The target is small ribosomal subunit protein bS6 from Chloroflexota.

Target sequence: MREYELTYIVRPDIDDEAVATVASRVEQTITANGGRVLKSTSWGKRRLAYPIRRYNEGTYILLRAEMADRAIREVERQLKLSEDVIRHLLVRVEEPEAAEAAVPPEPPAQPEAPAE

Starting antibody Fv, numbered sequentially along each chain: VH: EVKLHQSGAELVNPGASVKISCKAPGYLLNHPKVEWVKQRPGHGLEWIGEIDHKRGITNYNEKFKDKATFTADTSSNTAYMQLSSLTSDDSAVYYCAKGLYGYWGQGTTVTVSS VL: DIELTQSPSSMYASLGERVTITCKASQDIDNDLNWFQQKPGKSPKTLIYHADFLNDGVPSRFSGSGSGQDYSLIISSLEFEDMGIYYCLQDLGEVDTFGGGTKLELK

The predicted pose of the binder on its target:
């Protein structure tokens, strides 16, 4: 079992209770599959580097957890199927101490403009 | 194999309106978003828009903004699309979908008489 | 709108052949690409979502790959039931758009 940092972005047009429900489901998926949540922090709404499905902002949630392969697969599936999560990034923490000081992932890079 | 259930085929006059229903099984209530897709004979697929009926949020393709109106009845787990001011260009098969979950309706053929 | 260009527009293939269908986006769509199959007179079926995630109940001979602007649907060993029209869809933009479709026919 290894330590991971999960960043996910929740659509901005749902209320705080719905955001909390999304976060609770992610944590439940981790614990139900033998993982352990170390920390979960909301960074609040932030402007996206580019619009995603008409959203110009999203609510960033940073989560640290210990997970094995099963929990990783189920979390990835959950986030990819979620109607409320715009993006996610899961990275393995190589130095747990350094991960606490790590800069949060940036919003997705601006896509190239459509060609005419 | 569970699918969304759409209302039957419609034959209508130009300038009229039609309302297509899309009923989902009750176990899909946690997935409130319904998408609508148009397919003209011999043409590909075209996205009309979506409705999140739990949150009351709609998103329309600008091309259809003045053509289509989405509503829903959460008590019957049914989404609706109304097409207004029908012309021959509106003759098509219309699908409802929960595409990421692989659920599609059987299609509703709308024919606008000449 | 983000345009998707599918290639080829139609093709013939033999049973057991490896088939590759491509979808090129007019801009980077960050793996927000989905694949559908439609048989004559039937509604579309979702094969792959998010570029490379196989939908439940879809045979393992189907796979997706790609990133950025360039994506592919792969059928490792073609079966008779795989005949039909294949569409890609991007859902990064404000408006979802479909590719033009690829008709797959038995040789």
């Amino acid at each position: 079992m290894r330590e991971y940092e999960l960043t996910y972005i929740v659509r901005p047009d749902i209320d705080d209770e719905a955001v909390a429900t999304v976060a609770s489901r992610v944590e439940q998926t981790i614990t139900a599959n033998g993982g352990r949540v170390l920390k979960s922090t909301s960074w609040g709404k932030r402007r996206l580097a580019y619009p995603i499905r008409r959203y110009n902002e999203g609510t960033y949630i940073l989560l640290r957890a210990e997970m094995a392969d099963r929990a990783i697969r189920e979390v990835e599936r959950q986030l990819k199927l979620s109607e409320d999560v715009i993006r996610h990034l899961l990275v393995r923490v190589e130095e747990p101490e350094a991960a606490e000081a790590a800069v949060p992932p940036e919003p997705p890079a601006q896509p190239e403009a459509p060609a005419e | 194999e569970v699918k969304l259930h759409q209302s039957g085929a419609e034959l209508v006059n130009p300038g009229a309106s039609v309302k297509i229903s899309c009923k989902a099984p009750g176990y899909l209530l946690n997935h409130p978003k319904v998408e609508w897709v148009k397919q003209r004979p011999g043409h590909g697929l075209e996205w009309i828009g979506e409705i999140d009926h739990k949150r009351g949020i709609t998103n329309y393709n600008e091309k259809f903004k003045d053509k289509a109106t989405f509503t829903a009845d959460t008590s019957s787990n049914t989404a609706y699309m109304q097409l207004s001011s029908l012309t021959s260009d509106d003759s098509a098969v219309y699908y409802c979908a929960k595409g990421l979950y692989g659920y599609w309706g059987q299609g509703t053929t709308v024919t606008v008489s000449s | 709108d983000i345009e998707l260009t599918q290639s080829p527009s139609s093709m013939y293939a033999s049973l057991g052949e490896r088939v590759t269908i491509t979808c090129k986006a007019s801009q980077d769509i960050d793996n927000d690409l989905n694949w559908f199959q439609q048989k004559p007179g039937k509604s579309p079926k979702t094969l792959i979502y998010h570029a490379d995630f196989l939908n439940d109940g879809v045979p393992s001979r189907f796979s997706g790959s790609g990133s950025g602007q360039d994506y592919s649907l792969i059928i490792s060993s073609l079966e008779f039931e795989d005949m039909g029209i294949y569409y890609c869809l991007q859902d990064l933009g404000e408006v979802d758009t479909f590719g033009g479709g690829t008709k797959l026919e038995l040789k």

All structures and effects on binding described here come from computer prediction rather than measurement.

## VH R55T

VH R55T makes predicted binding much weaker, and the starting design remains the parent. This CDR-H2 arginine forms a salt bridge with target D84 and rests against I14, despite the like charge of target R11 nearby. The mutant cannot be placed reliably, possibly because threonine is too short and lacks the charge to reach D84.

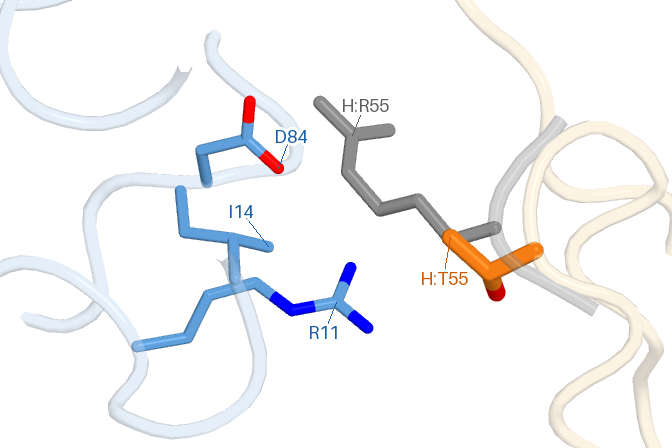
VH R55T laid onto the parent's pose near target R11, I14 and D84, with the old side chain gray, the new one orange and target residues blue. Dashes in these pictures mark polar contacts in a single prediction; only those that persist from model to model count as bonds in the text.

## VL E94A

With VL E94A, predicted affinity rises, and this mutant becomes the parent. The CDR-L3 glutamate lies against target R54 without forming a salt bridge, whereas alanine only grazes R53 and R54. VL D96 loses its salt bridge to R53, but VH K33 is no longer close to that like charge. Removing an unpaired carboxylate and easing repulsion may both help.

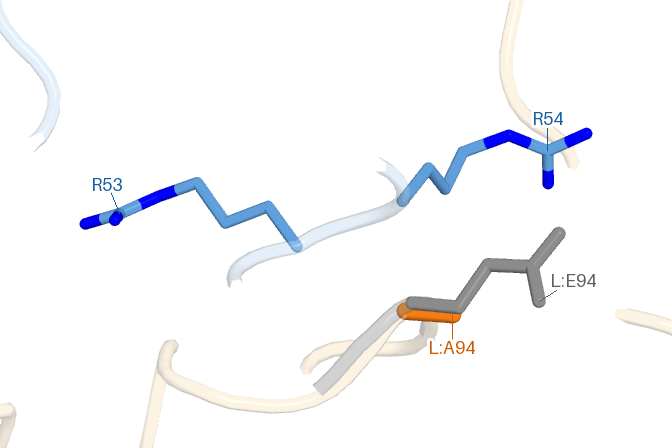
VL E94A beside target R53 and R54.

## VH K33N and D52E

The calculation strongly disfavors VH K33N with D52E. In the parent, K33 of CDR-H1 lies against target E83 and shares a backbone hydrogen bond with it, while D52 of CDR-H2 pairs with target R11. The mutant's position is uncertain, and either change could be responsible.

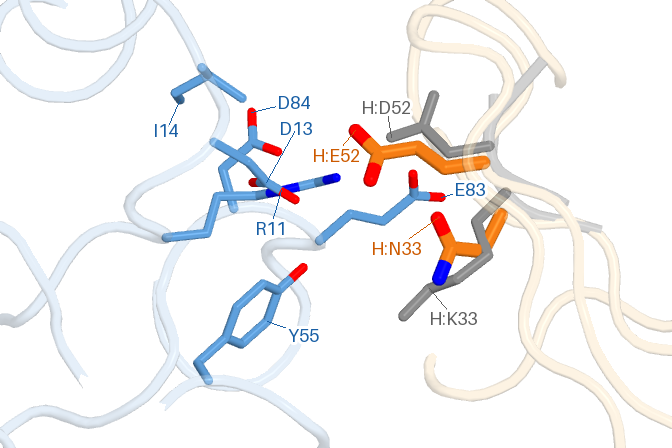
VH K33N and D52E laid onto the parent's pose near target R11, Y55, E83 and D84.

## VL D28E and G93E

Predicted affinity falls sharply with VL D28E and G93E. The original residues make only glancing contact, D28 of CDR-L1 with target P114 and G93 of CDR-L3 with target R53. No dependable binding mode emerges. Glutamate may not fit in the glycine's place, though the two changes cannot be separated here.

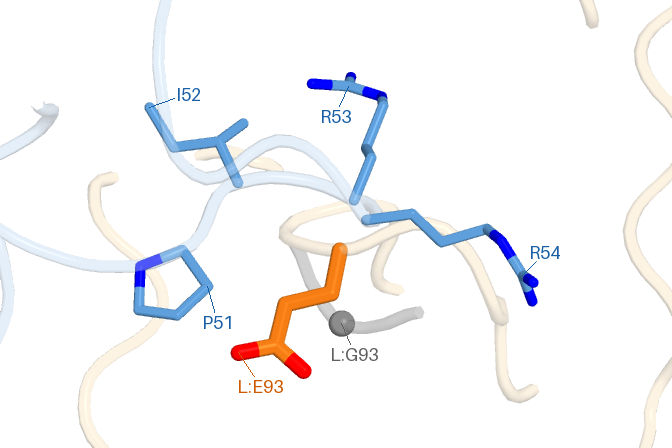
VL G93E laid onto the parent's pose near target P51, I52, R53 and R54.

## VH N59E

VH N59E is predicted to destabilize the complex greatly. The CDR-H2 asparagine sits against target R54 and hydrogen bonds to it. Glutamate might seem a natural partner for arginine, yet the model cannot settle on a placement. Its extra length or charge may upset a contact that suits the smaller, neutral amide.

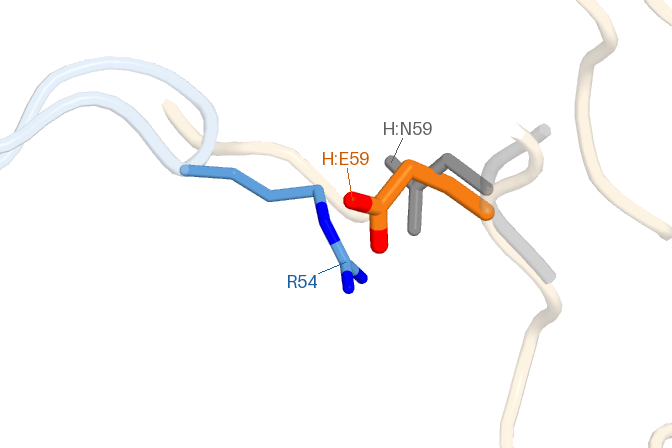
VH N59E laid onto the parent's pose beside target R54.

## VL D56V

Predicted binding is far weaker with VL D56V. The CDR-L2 aspartate forms a salt bridge with R77 on a target helix, while valine finds no lasting contact. The binder shifts, and VL H50 loses its hydrogen bond to the backbone of target K80. The charge pair probably helps hold this loop in register.

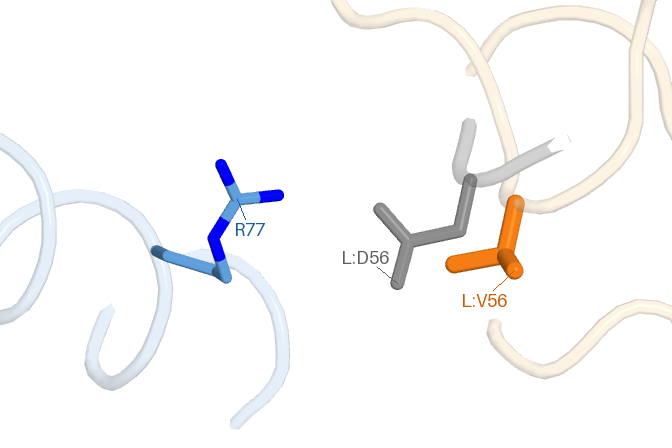
VL D56V near target R77.

## VL F53Y

VL F53Y is disfavored by the calculation. The CDR-L2 phenylalanine lies against target R77 and K80, whose long side chains offer nonpolar surface below their charged tips. Tyrosine keeps only the K80 contact, which suggests that its hydroxyl makes the ring fit less well.

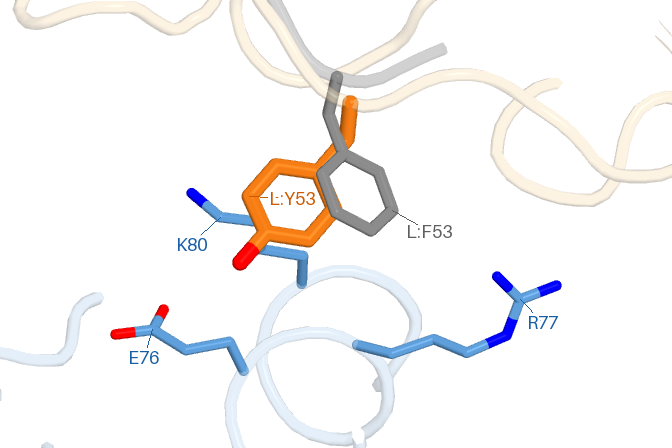
VL F53Y beside target E76, R77 and K80.

## VH H31F and VL A94E

Combining VH H31F with VL A94E sharply lowers predicted affinity. In CDR-H1, phenylalanine merely brushes target E83, as histidine does. The restored glutamate regains contact with target R54 and adds a backbone hydrogen bond.

Elsewhere, VH K98 gains a salt bridge to E83 and VL Y49 meets target K80, while VH Y101 leaves E83 and VL H50 loses its bond to K80. The outcome agrees with the earlier preference for alanine at VL 94, though both changes may contribute.

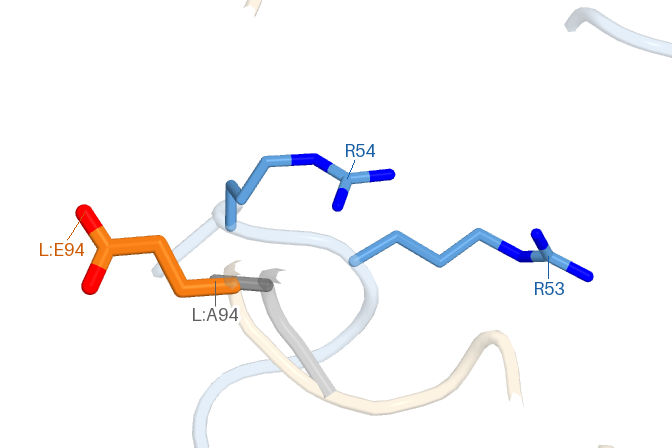
VL A94E beside target R53 and R54.

## VL G93Y

The complex is predicted to be much less stable with VL G93Y. The glycine hardly meets target R53, but its neighbors VL D91 and L92 both make backbone hydrogen bonds with that residue. The mutant has no reliable placement. A bulky ring may crowd this stretch, or the loop may need glycine's flexibility.

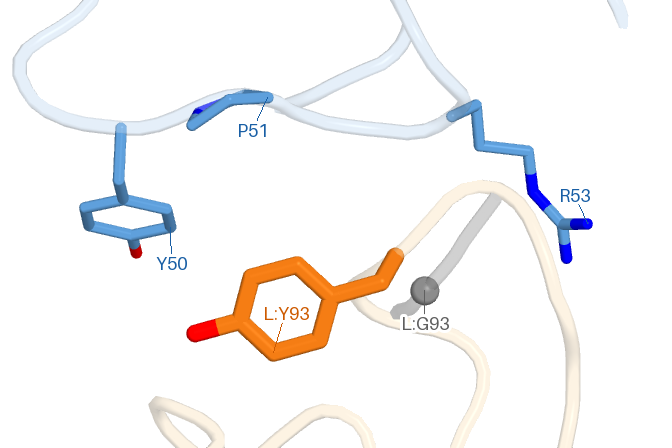
VL G93Y near target Y50, P51 and R53.

## VL D56Y

VL D56Y gives far weaker predicted binding. Tyrosine cannot reproduce the aspartate's salt bridge to target R77, and the modelled arrangement becomes uncertain. With valine and tyrosine both faring badly, the missing negative charge is the likeliest common cause.

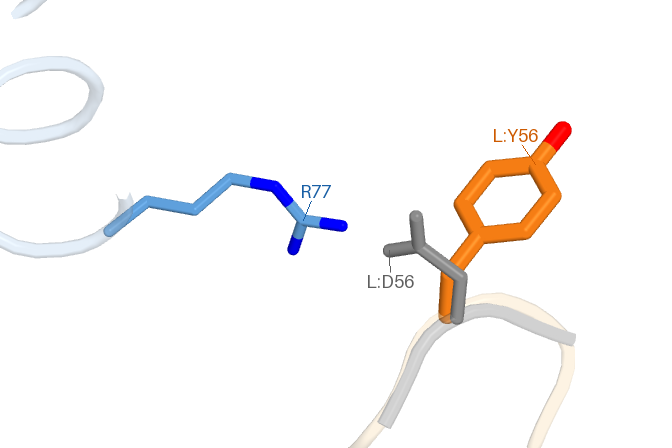
VL D56Y laid onto the parent's pose near target R77.

## VH H31F

On its own, VH H31F lowers predicted affinity, though less than it does with VL A94E. Both rings only skim target E83. VH K98 again gains a salt bridge to E83, but VH K33 comes close to the like charge of target R53. That repulsion, or a nonpolar ring beside a carboxylate, may account for the loss.

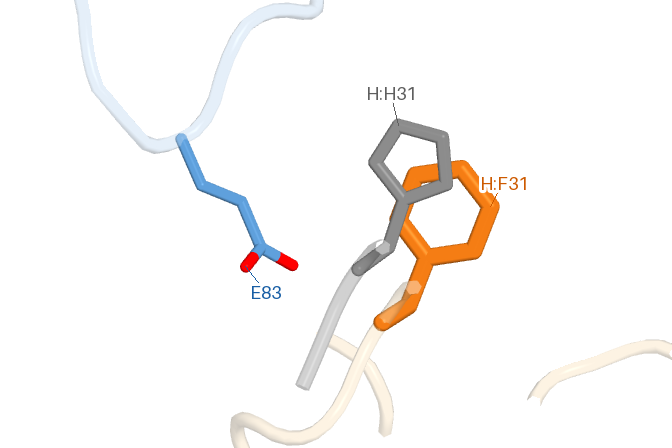
VH H31F near target E83.

## VH K33N and D52M

VH K33N with D52M is heavily disfavored by the calculation. The changes replace the lysine lying against target E83 and the aspartate paired with target R11, and the mutant cannot be positioned with confidence. Both mutants at these positions contain K33N, so the separate importance of D52 stays unresolved.

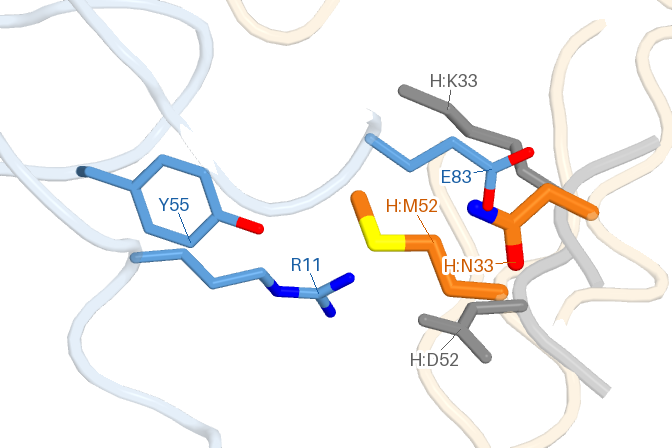
VH K33N and D52M laid onto the parent's pose near target R11, Y55 and E83.

## VL D91L

Predicted binding is stronger with VL D91L, which joins E94A in the new parent. Leucine gives up the aspartate's salt bridge to target R53 but keeps the backbone hydrogen bond. VH H31 now rests against target E83 and hydrogen bonds to it, while VH K33 nears the like charge of target R11. VH Y101 loses its contact with E83 and its bond to the L81 backbone.

The salt bridge is evidently dispensable in the model. Leucine may let the loops settle more favorably, although the contacts do not clearly explain the gain.

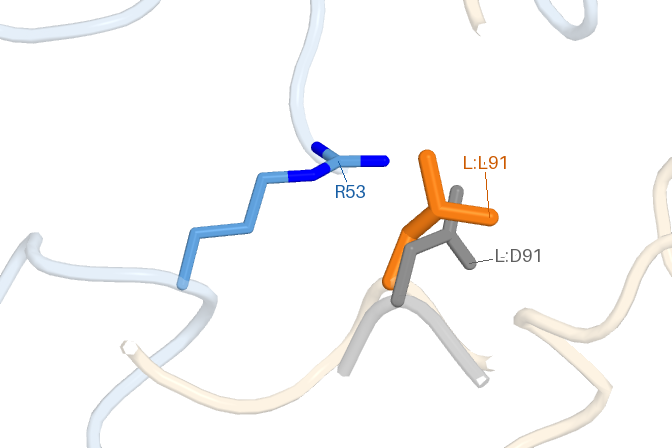
VL D91L beside target R53.

## VL L91V and L92Q

Together, VL L91V and L92Q are predicted to destabilize the complex severely. Valine loses the backbone hydrogen bond to target R53 and is left almost out of contact. Glutamine keeps its own backbone bond to R53 but loses leucine's nonpolar contact with target I52. VH Y101 regains its contacts with target L81 and E83 as VH H31 loses its hold on E83. A looser CDR-L3 fit is a plausible cause, with neither change isolated.

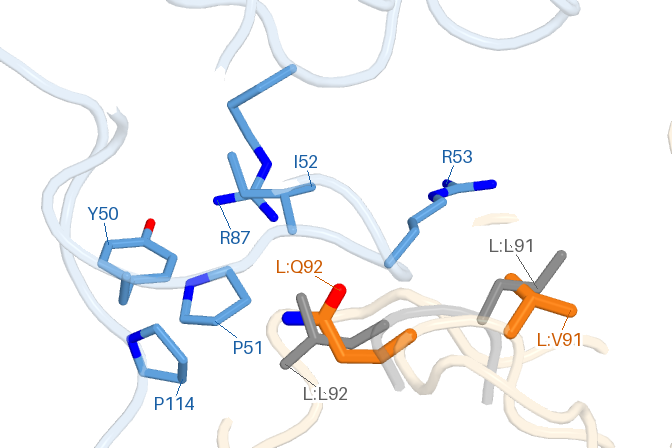
VL L91V and L92Q near target Y50, I52, R53 and R87.

## VL F53R

With VL F53R, predicted affinity drops steeply. The ring's contacts with target R77 and K80 give way to a positive charge close to K80. Lost packing may explain why both tyrosine and arginine are disfavored, and repulsion probably makes arginine the costlier.

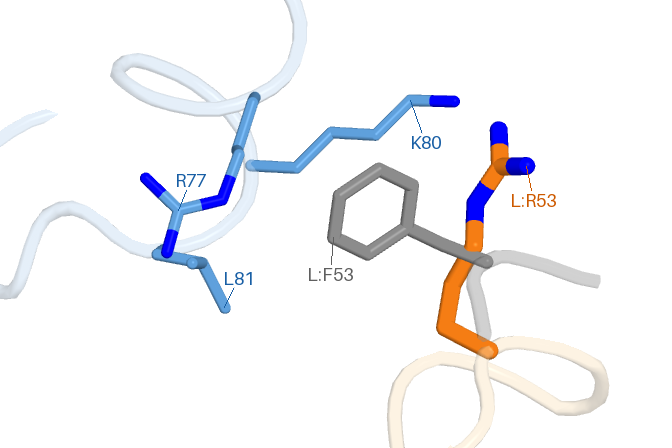
VL F53R near target R77, K80 and L81.

## VH P32S and G102I

VH P32S with G102I is predicted to stabilize the complex, and both are carried into the parent. Proline at CDR-H1 position 32 scarcely reaches target E83, whereas serine makes a backbone hydrogen bond with it. In CDR-H3, glycine has no consistent contact, while isoleucine nestles against target L81.

VH K33 now lies against E83 and VL Y49 against target K80. VH H31 loses its E83 contacts, and VH D52 is no longer near the like charge of target D84. Serine supplies a backbone NH that proline lacks, and isoleucine adds hydrophobic contact, so either or both could explain the gain.

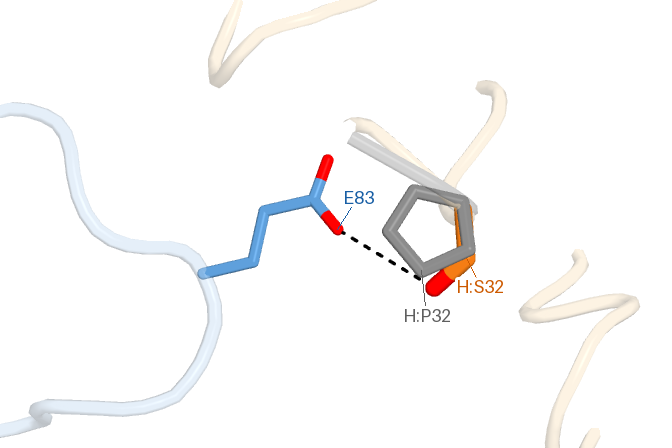
VH P32S beside target E83.

## VL L91D and G93D

The calculation disfavors VL L91D with G93D. D91 restores the salt bridge to target R53 and retains the backbone hydrogen bond, while D93 is as marginal a contact for R53 as glycine. The result fits the earlier preferences for leucine at 91 and glycine at 93, without showing which matters more.

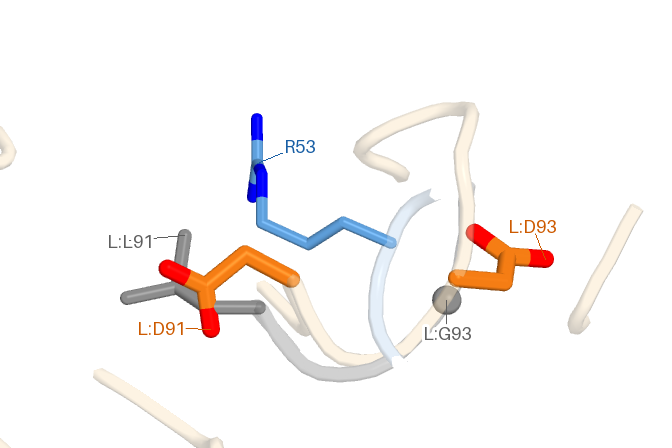
VL L91D and G93D beside target R53.

## VL D28E and Y49W

VL D28E with Y49W weakens predicted binding. D28 lies against target P114 and A115, but glutamate holds no stable contact. At framework position 49, tryptophan keeps tyrosine's contacts with target K80 and L81 and extends to R77. VL D96 gains a salt bridge to target R54, while VH L100 leaves target E83. The losses may outweigh the gains, though neither change is tested alone.

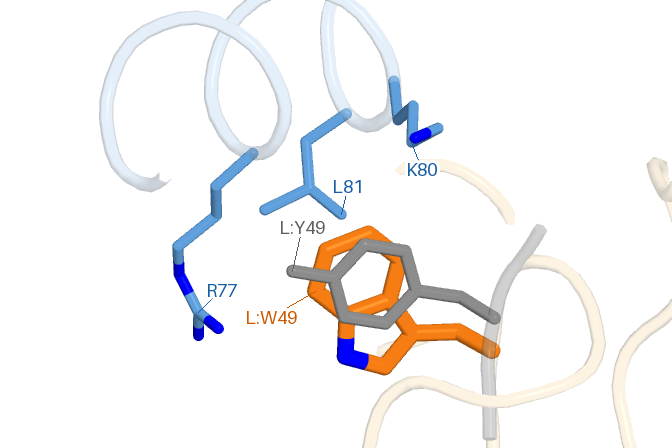
VL Y49W beside target R77, K80 and L81.

## The resulting design

The best design carries VH P32S and G102I with VL D91L and E94A. Its predicted binding is much stronger than that of the starting design, and its interface is modelled with confidence.

Final sequence: VH: EVKLHQSGAELVNPGASVKISCKAPGYLLNHSKVEWVKQRPGHGLEWIGEIDHKRGITNYNEKFKDKATFTADTSSNTAYMQLSSLTSDDSAVYYCAKGLYIYWGQGTTVTVSS VL: DIELTQSPSSMYASLGERVTITCKASQDIDNDLNWFQQKPGKSPKTLIYHADFLNDGVPSRFSGSGSGQDYSLIISSLEFEDMGIYYCLQLLGAVDTFGGGTKLELK

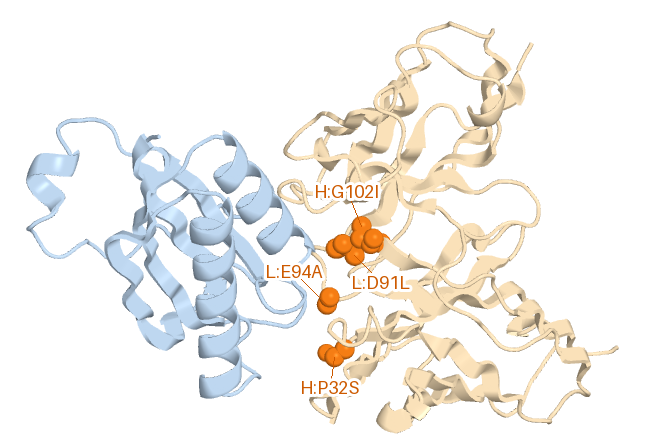
The final complex, with the target pale blue, the binder pale orange and side chains that differ from the start as orange spheres.

## What the predictions favor

Along the target helix, the predictions favor an acid at VL 56 for R77, phenylalanine at VL 53 against K80, and nonpolar surface around L81 from VL Y49, VH L100 and VH I102. Target E83 is held by backbone hydrogen bonds with VH S32 and K33, although S32 and I102 are supported only as a pair. In CDR-H2, the favored arrangement keeps R55 paired with target D84, D52 with target R11, and neutral N59 against target R54.

At target I52 and R53, backbone bonding and shape appear to matter more than added negative charge. The preferred CDR-L3 has leucines at VL 91 and 92, glycine at 93 and alanine at 94, with D96 supplying a salt bridge to R53. Nearby, VL D30 pairs with target R87.

The calculations argue against removing the charges at VH 55 or VL 56, putting a positive charge beside target K80, enlarging VL G93, or placing phenylalanine at VH 31. They also caution against adding an acid simply because a target arginine is near: VH 59, VL 91 and VL 94 all fare better with a neutral side chain.